Interface substitutions in a nanobody designed against an actinomycete PilT domain protein

The starting design was a 117-residue nanobody (VHH) that lay with its CDR3 and one framework face against a PilT protein domain protein from Actinomycetes. All structures and effects reported here were computed by a predictive model rather than measured. Residues are numbered sequentially along each chain, not by an antibody scheme.

Target sequence: MSGYVLDDLALSAGLAGTGSEHHRRELSRLLRGAIDGGPALDVPALCLAEATAARPAIAGHLADIIAVAPAGAIDICGLTRTGYLGTLRSHNPHLDWPASHAAMLALATGLPVLTVDSDRYGGVPVNVLSL

Starting nanobody sequence: QVQLVESGGGLVQSGDSLRLSCTASGRSISIYFMGWYRQAPGKRRELVADIDTGGSDWYADSVKGRFTISRDNTKDTVYLQMNSLKPEDTAVYYCNAVKFGSPIWYWGKGTQVTVSS

Predicted complex (target, then binder):
């Protein structure tokens, strides 16, 4: 199945106004695409938490979108394998917790990470795409 | 480099049990976090059960109480005992290995489990 992992930077740029009109337009296109049966979107729970800390309305907005989407089109992915997650971060100290969670999901699924900072995931063999 | 081979899948009826095995070669599994993922048609691959290097296990809510993961480091083998199988457990089951701090994830080719009603 095709899809993307959306990190906290992509969420903030597209939904919290920290990005450009391009970022808002591109995230809107991806969300609409997922609703319409296009590529699925995985949102790591720690990325949602981080984006929501800066702009609380993000969580509610995303929840409203998920409510109208087909099942599995947009998922908020909870924490698993937390022992491994901790070791991944300790060996890659440039990753903060949201980035570590996104990287682990990308490794587990093979999906690319969508972000606005393509250098964030250096040293981890995940595909990274700019929003 | 670790190579993983799953076995034990098959076609069973609702309520049956199956035991999956995953045998590793190339490296001892003692330093690896081992896991079972599954993927049903049209769905994303999801973690079913995980066992860390110290033997601590974890299960997805959908399988708690029915599935048991275990490891035998002397045989370099990880097992998934699946009891009270349901049609919604139908999927390809993949063995996974990842060691401390490594971003390199190893996957088996998968074994099909089909549960008819």
């Amino acid at each position: 199945m095709s899809g993307y992992v959306l990190d906290d930077l992509a969420l903030s740029a597209g939904l919290a106004g920290t990005g450009s009109e391009h970022h808002r337009r591109e995230l809107s296109r991806l969300l609409r695409g997922a609703i319409d049966g296009g590529p699925a979107l995985d949102v790591p729970a720690l990325c949602l938490a981080e984006a929501t800390a800066a702009r609380p309305a993000i969580a509610g907005h995303l929840a409203d979108i998920i409510a109208v989407a087909p099942a599995g089109a947009i998922d908020i992915c909870g924490l698993t394998r937390t022992g491994y997650l901790g070791t991944l971060r300790s060996h890659n100290p440039h990753l903060d917790w949201p980035a570590s969670h996104a990287a682990m999901l990308a490794l587990a699924t093979g999906l690319p990470v969508l972000t606005v900072d393509s250098d964030r995931y250096g040293g981890v063999p995940v595909n990274v795409l700019s929003l | 480099q670790v190579q993983l081979v799953e076995s034990g899948g098959g076609l069973v009826q609702s309520g049956d049990s199956l035991r999956l095995s995953c045998t590793a070669s190339g490296r001892s599994i003692s330093i690896y976090f081992m896991g079972w993922y599954r993927q049903a048609p049209g769905k994303r691959r999801e973690l079913v059960a995980d066992i860390d290097t110290g033997g601590s296990d974890w299960y997805a809510d959908s399988v708690k109480g029915r599935f048991t993961i275990s490891r035998d480091n002397t045989k370099d083998t990880v097992y998934l005992q699946m009891n009270s199988l349901k049609p919604e457990d139908t999927a390809v089951y993949y063995c996974n290995a990842v060691k401390f701090g490594s971003p390199i994830w190893y996957w088996g080719k998968g074994t099909q489990v089909t549960v008819s009603s």

The nanobody surrounded Arg81, in a target loop, with hydrogen bonds from Tyr37 and Asn96, a salt bridge from Asp50 and packing from Leu47. Its Phe33, Val98 and Trp105 gathered around Tyr84 on a target helix, and Trp105 also reached the target's Met104, Leu107 and Ala108. Framework Arg44 formed salt bridges with Asp42 and Asp75 on target strands. Each variant was compared with the baseline, the best design up to that point.

1. F100P, in CDR3, was predicted to boost binding greatly. Phe100 had rested against the target's Thr87 and His91, whereas proline retained only Thr87, and the salt bridge from binder Asp50 to target Arg81 was lost. These contacts did not explain the gain, though proline's restricted backbone may have steadied the loop. This variant became the baseline.

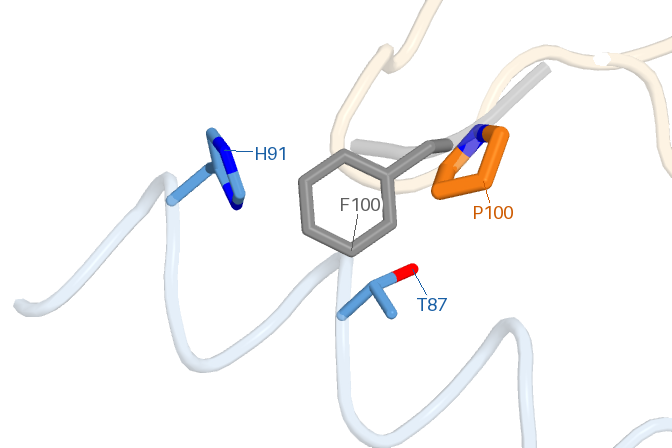
F100P beside target Thr87 and His91, with the old side chain in gray, the new one in orange and target residues in blue. Here and below, any dashes link polar atoms that lie close in one sampled model; only those that persist from model to model count as bonds in the text.

2. N96D+P100N, both in CDR3, sharply diminished predicted binding and was not retained. Asp96 replaced a hydrogen bond to target Arg81 with a salt bridge, and Asn100 added a hydrogen bond to target Thr87, but binder Trp105 lost its hydrogen bond to target Tyr84. A more flexible loop or the cost of burying another charge could have been responsible; the two substitutions were not separated.

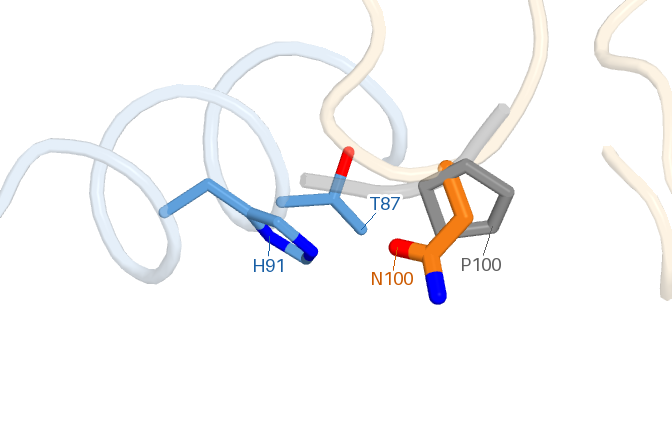
P100N with target Thr87 and His91.

3. For P103Y, also in CDR3, binding was predicted to diminish greatly. Pro103 had lain against Val124 and Pro125 in a target loop, and with tyrosine there the nanobody could not be placed reliably. The compact proline ring probably suited both this nonpolar patch and the shape of CDR3, and it was kept.

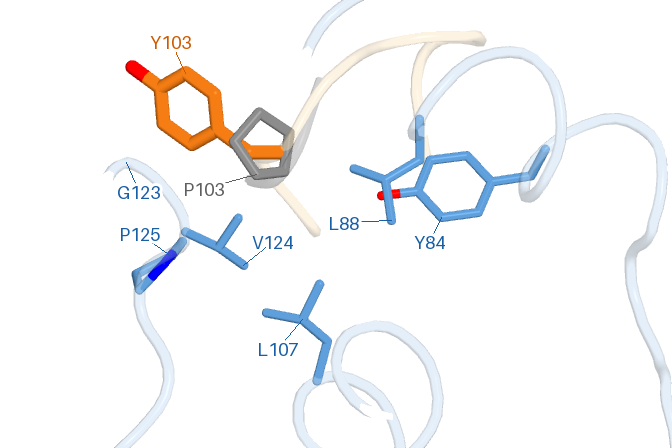
P103Y superimposed on the baseline pose, near target Leu88, Leu107, Val124 and Pro125.

4. The CDR2 substitution D50Q was predicted to diminish binding severely. Asp50 had sat against target Arg81, although without a salt bridge in this baseline, and the glutamine variant yielded no trustworthy complex. A longer, neutral side chain plausibly matched the positively charged arginine less well.

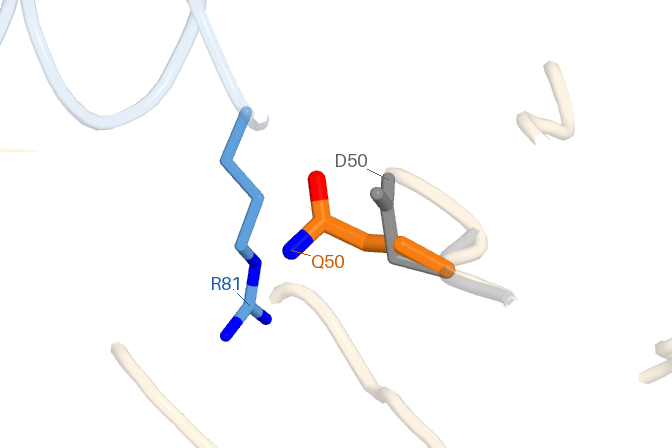
D50Q overlaid on the baseline pose beside target Arg81.

5. D50E, at the same position, diminished predicted binding, though less severely. Glutamate maintained the packing against target Arg81 and formed a salt bridge with it. Charge alone therefore seemed insufficient, and the extra methylene may have fitted poorly among the surrounding residues. Aspartate stayed in the baseline.

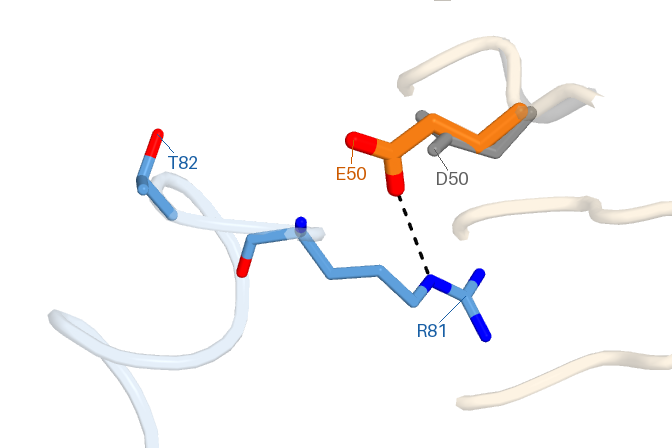
D50E with target Arg81 and Thr82.

6. With N96Y in CDR3, predicted binding was greatly diminished. Asn96 had hydrogen-bonded to target Arg81, whereas the variant's placement was too uncertain to assign contacts. An aromatic ring was probably too large for the space beside the arginine.

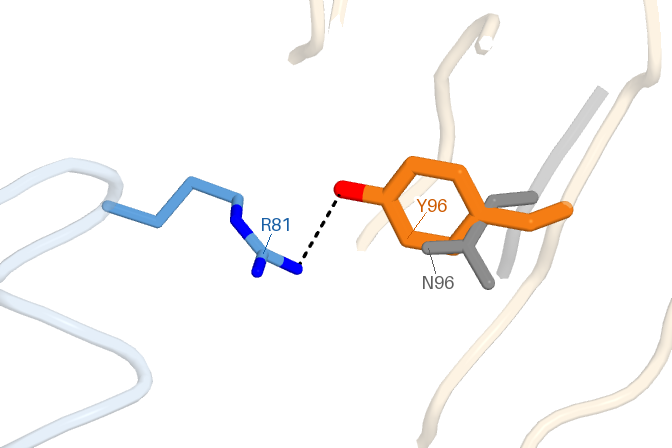
N96Y next to target Arg81.

7. G35R+D50N, spanning CDR1 and CDR2, was predicted to diminish binding sharply. Gly35 had only grazed target Arg81, while Asp50 had packed against it, and no dependable arrangement emerged for the variant. Adding a bulky cation and removing an anion beside an arginine could each have been unfavorable.

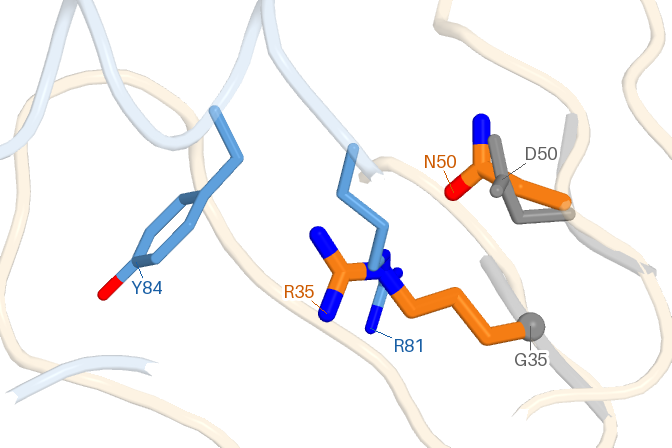
G35R+D50N superimposed on the baseline pose, with target Arg81 and Tyr84.

8. G35R+G101S, in CDR1 and CDR3, also greatly diminished predicted binding. In the baseline, Gly35 bordered target Arg81 and the Gly101 backbone hydrogen-bonded to target Thr87; the variant could not be positioned with confidence. Either glycine may have provided necessary room or backbone freedom, so the effect of Ser101 itself remained unknown.

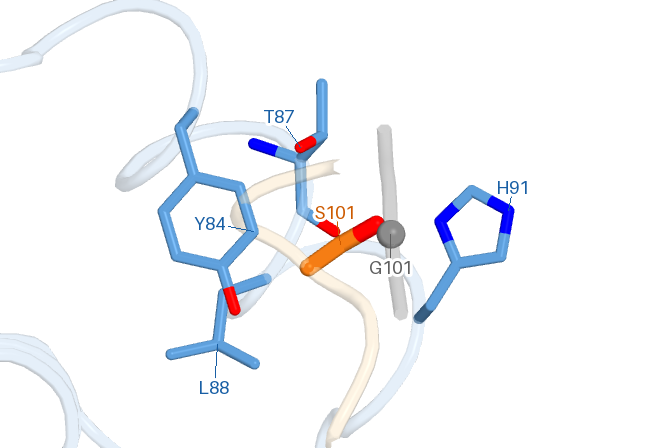
G101S overlaid on the baseline pose, with target Tyr84, Thr87, Leu88 and His91.

9. N96Q lengthened the CDR3 amide side chain by one methylene and was predicted to diminish binding greatly. Glutamine could in principle have reproduced the hydrogen bond from Asn96 to target Arg81, but no reliable complex was obtained. Together with N96Y, this suggested that the position had little room for extra length.

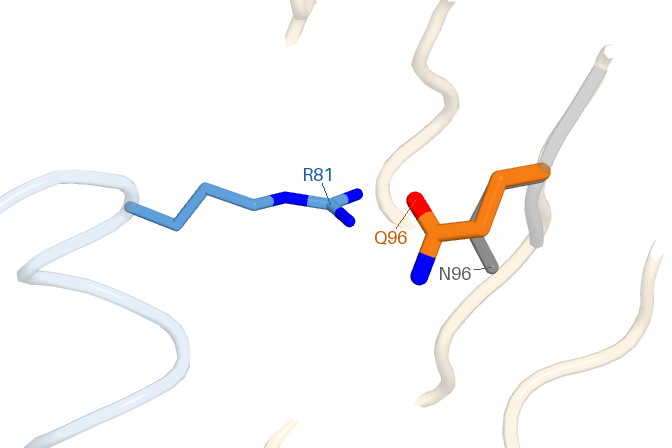
N96Q placed on the baseline pose beside target Arg81.

10. D57T+W58E, in CDR2, was predicted to boost binding. Position 57 made no consistent target contact before or after, while Glu58 preserved the tryptophan's packing against target Thr80 and added a hydrogen bond to the backbone of target Arg81. Elsewhere in the binder, Asp50 regained its salt bridge to that arginine, the Gly101 backbone hydrogen-bonded to target Asn92, and Ile104 met target Pro125. A polar side chain may have suited the exposed loop backbone, but neither substitution was tested alone. Both joined F100P in the new baseline.

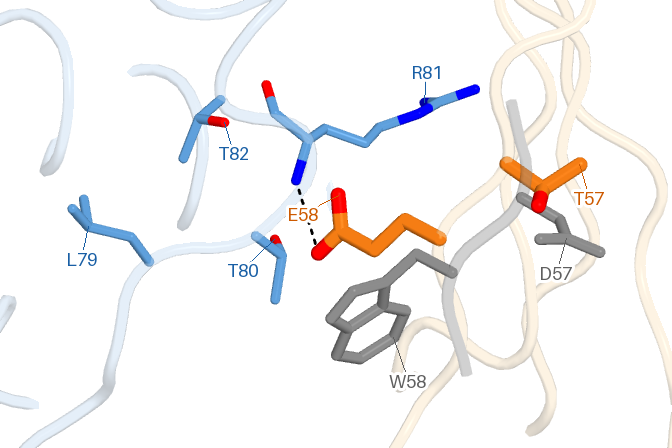
D57T+W58E alongside target Leu79, Thr80, Arg81 and Thr82.

11. F33W+D50N, in CDR1 and CDR2, left predicted binding greatly diminished. Trp33 kept the phenylalanine's contacts with target Gly83 and Tyr84 and also reached target Arg81, to which Asn50 offered a hydrogen bond in place of a salt bridge. Binder Tyr37 lost its hydrogen bond to the same arginine, and CDR3 lost packing with target Thr87 and a hydrogen bond to target Asn92. The missing charge, the larger ring or both may have disturbed the site.

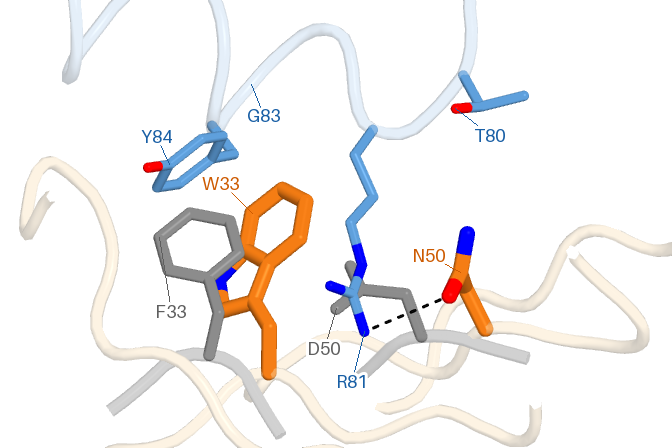
F33W+D50N with target Thr80, Arg81, Gly83 and Tyr84.

12. G35N, in CDR1, was predicted to diminish binding severely. Glycine had made only marginal contact with target Arg81, yet its replacement left the nanobody without a well-defined placement. Consistent with both G35R variants, the absence of a side chain here probably left space for the target's arginine.

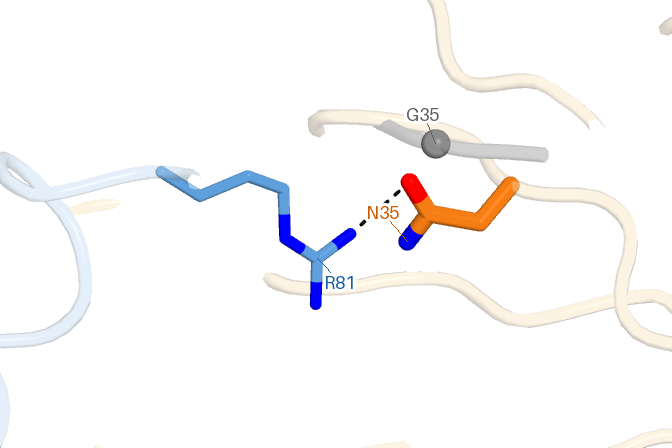
G35N beside target Arg81.

13. The CDR3 substitution V98Y greatly diminished predicted binding. Val98 had rested against target Tyr84, and the variant gave no credible binding geometry. With binder Phe33 and Trp105 already around that ring, another aromatic side chain likely caused crowding.

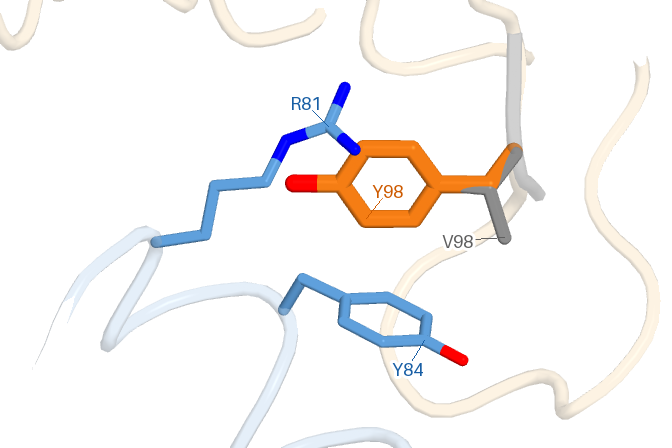
V98Y superimposed on the baseline pose, with target Arg81 and Tyr84.

14. K99L, in CDR3, left predicted binding essentially unchanged. Lysine and leucine alike only brushed target Tyr84, although binder Tyr37 gained packing against target Arg81. The charge at position 99 appeared to matter little to the interface, and the substitution was not carried forward.

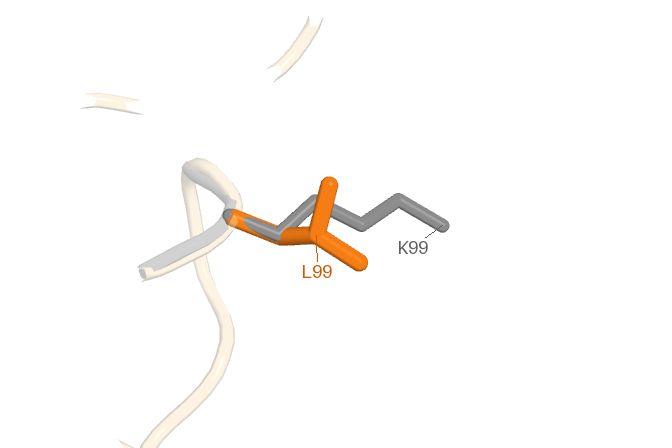
K99L, with no target residue near enough to be drawn.

15. F33E+P103Y, in CDR1 and CDR3, was predicted to diminish binding greatly. Glu33 gave up the packing against target Gly83 and Tyr84 for contacts with target Arg81, including a salt bridge. Tyr103 kept the proline's partners, reached target Leu88 and Leu107, and hydrogen-bonded to the target's Asn92 and Gly123 backbone. Meanwhile, binder Tyr37 and Arg45 lost contacts with target Ala108, and binder Glu58 lost its packing against target Thr80. The local gains may have come at the expense of the wider fit, in keeping with the result for P103Y alone.

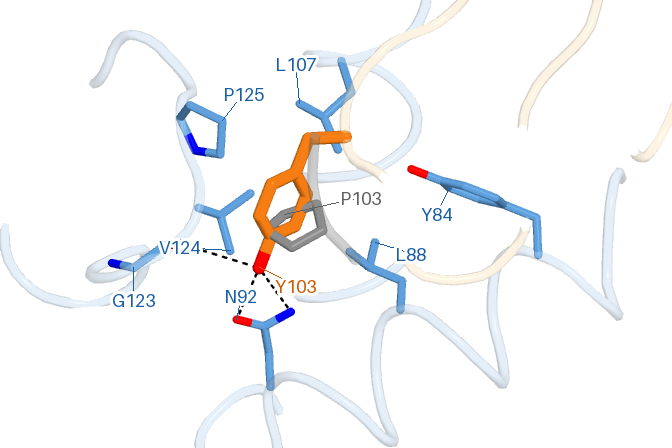
P103Y among target Leu88, Asn92, Leu107, Gly123, Val124 and Pro125.

16. With F33Q+M34E in CDR1, predicted binding stayed about the same. Gln33 lost the phenylalanine's packing against target Gly83 and Tyr84 and made only glancing contacts, while position 34 remained at the fringe of target Arg81. The aromatic ring thus seemed dispensable, unless Glu34 compensated for its loss. The baseline was retained.

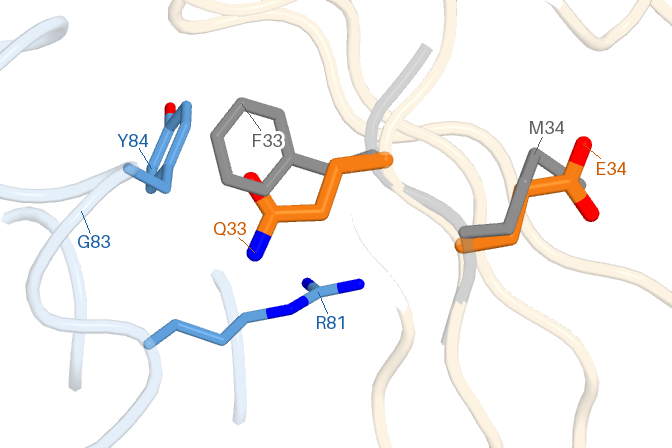
F33Q+M34E with target Arg81, Gly83 and Tyr84.

17. S102T, in CDR3, was predicted to diminish binding and was not adopted. Both residues hydrogen-bonded to target Tyr84 through their backbone, so the contacts offered no explanation. Threonine's branched side chain may have altered the conformational preference of the loop.

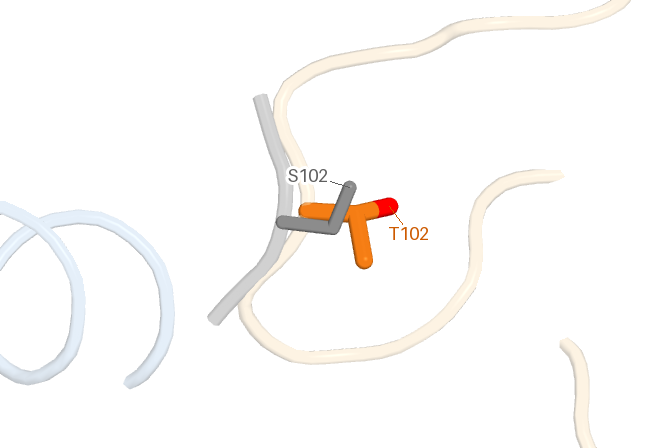
S102T, with no target residue close enough to be shown.

The best design overall was variant 10, which carried D57T+W58E+F100P and was predicted to bind far better than the starting nanobody. Its interface was modelled with confidence.

Final nanobody sequence: QVQLVESGGGLVQSGDSLRLSCTASGRSISIYFMGWYRQAPGKRRELVADIDTGGSTEYADSVKGRFTISRDNTKDTVYLQMNSLKPEDTAVYYCNAVKPGSPIWYWGKGTQVTVSS

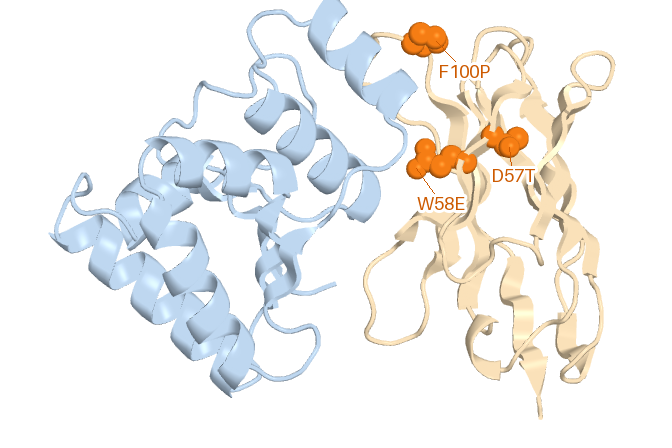
The final complex, with the target in pale blue, the nanobody in pale orange and the side chains of D57T+W58E+F100P as orange spheres.

Taken together, the predictions favored a closely fitted site for target Arg81, formed on the binder by a short acid at position 50, a short neutral amide at 96 and no side chain at 35. Along the target helix bearing Tyr84 and Thr87, and the nearby Val124 and Pro125, they favored compact CDR3 residues: valine at 98, proline at 100 and 103, and serine rather than threonine at 102. Beside target Thr80, binder Glu58 was preferred in combination with Thr57. The binder's Tyr37, Leu47, Trp105 and Trp107 supplied aromatic and nonpolar packing, and its Arg44 paired with two target aspartates, but these positions were never varied.

Binder position 99 tolerated leucine, and positions 33 and 34 tolerated one polar pair. The predictions disfavored added bulk at binder positions 35, 50, 96, 98 and 103, as well as loss of the charge at 50. Additional salt bridges or hydrogen bonds did not reliably boost predicted binding, which appeared to depend more on side chains of the appropriate size.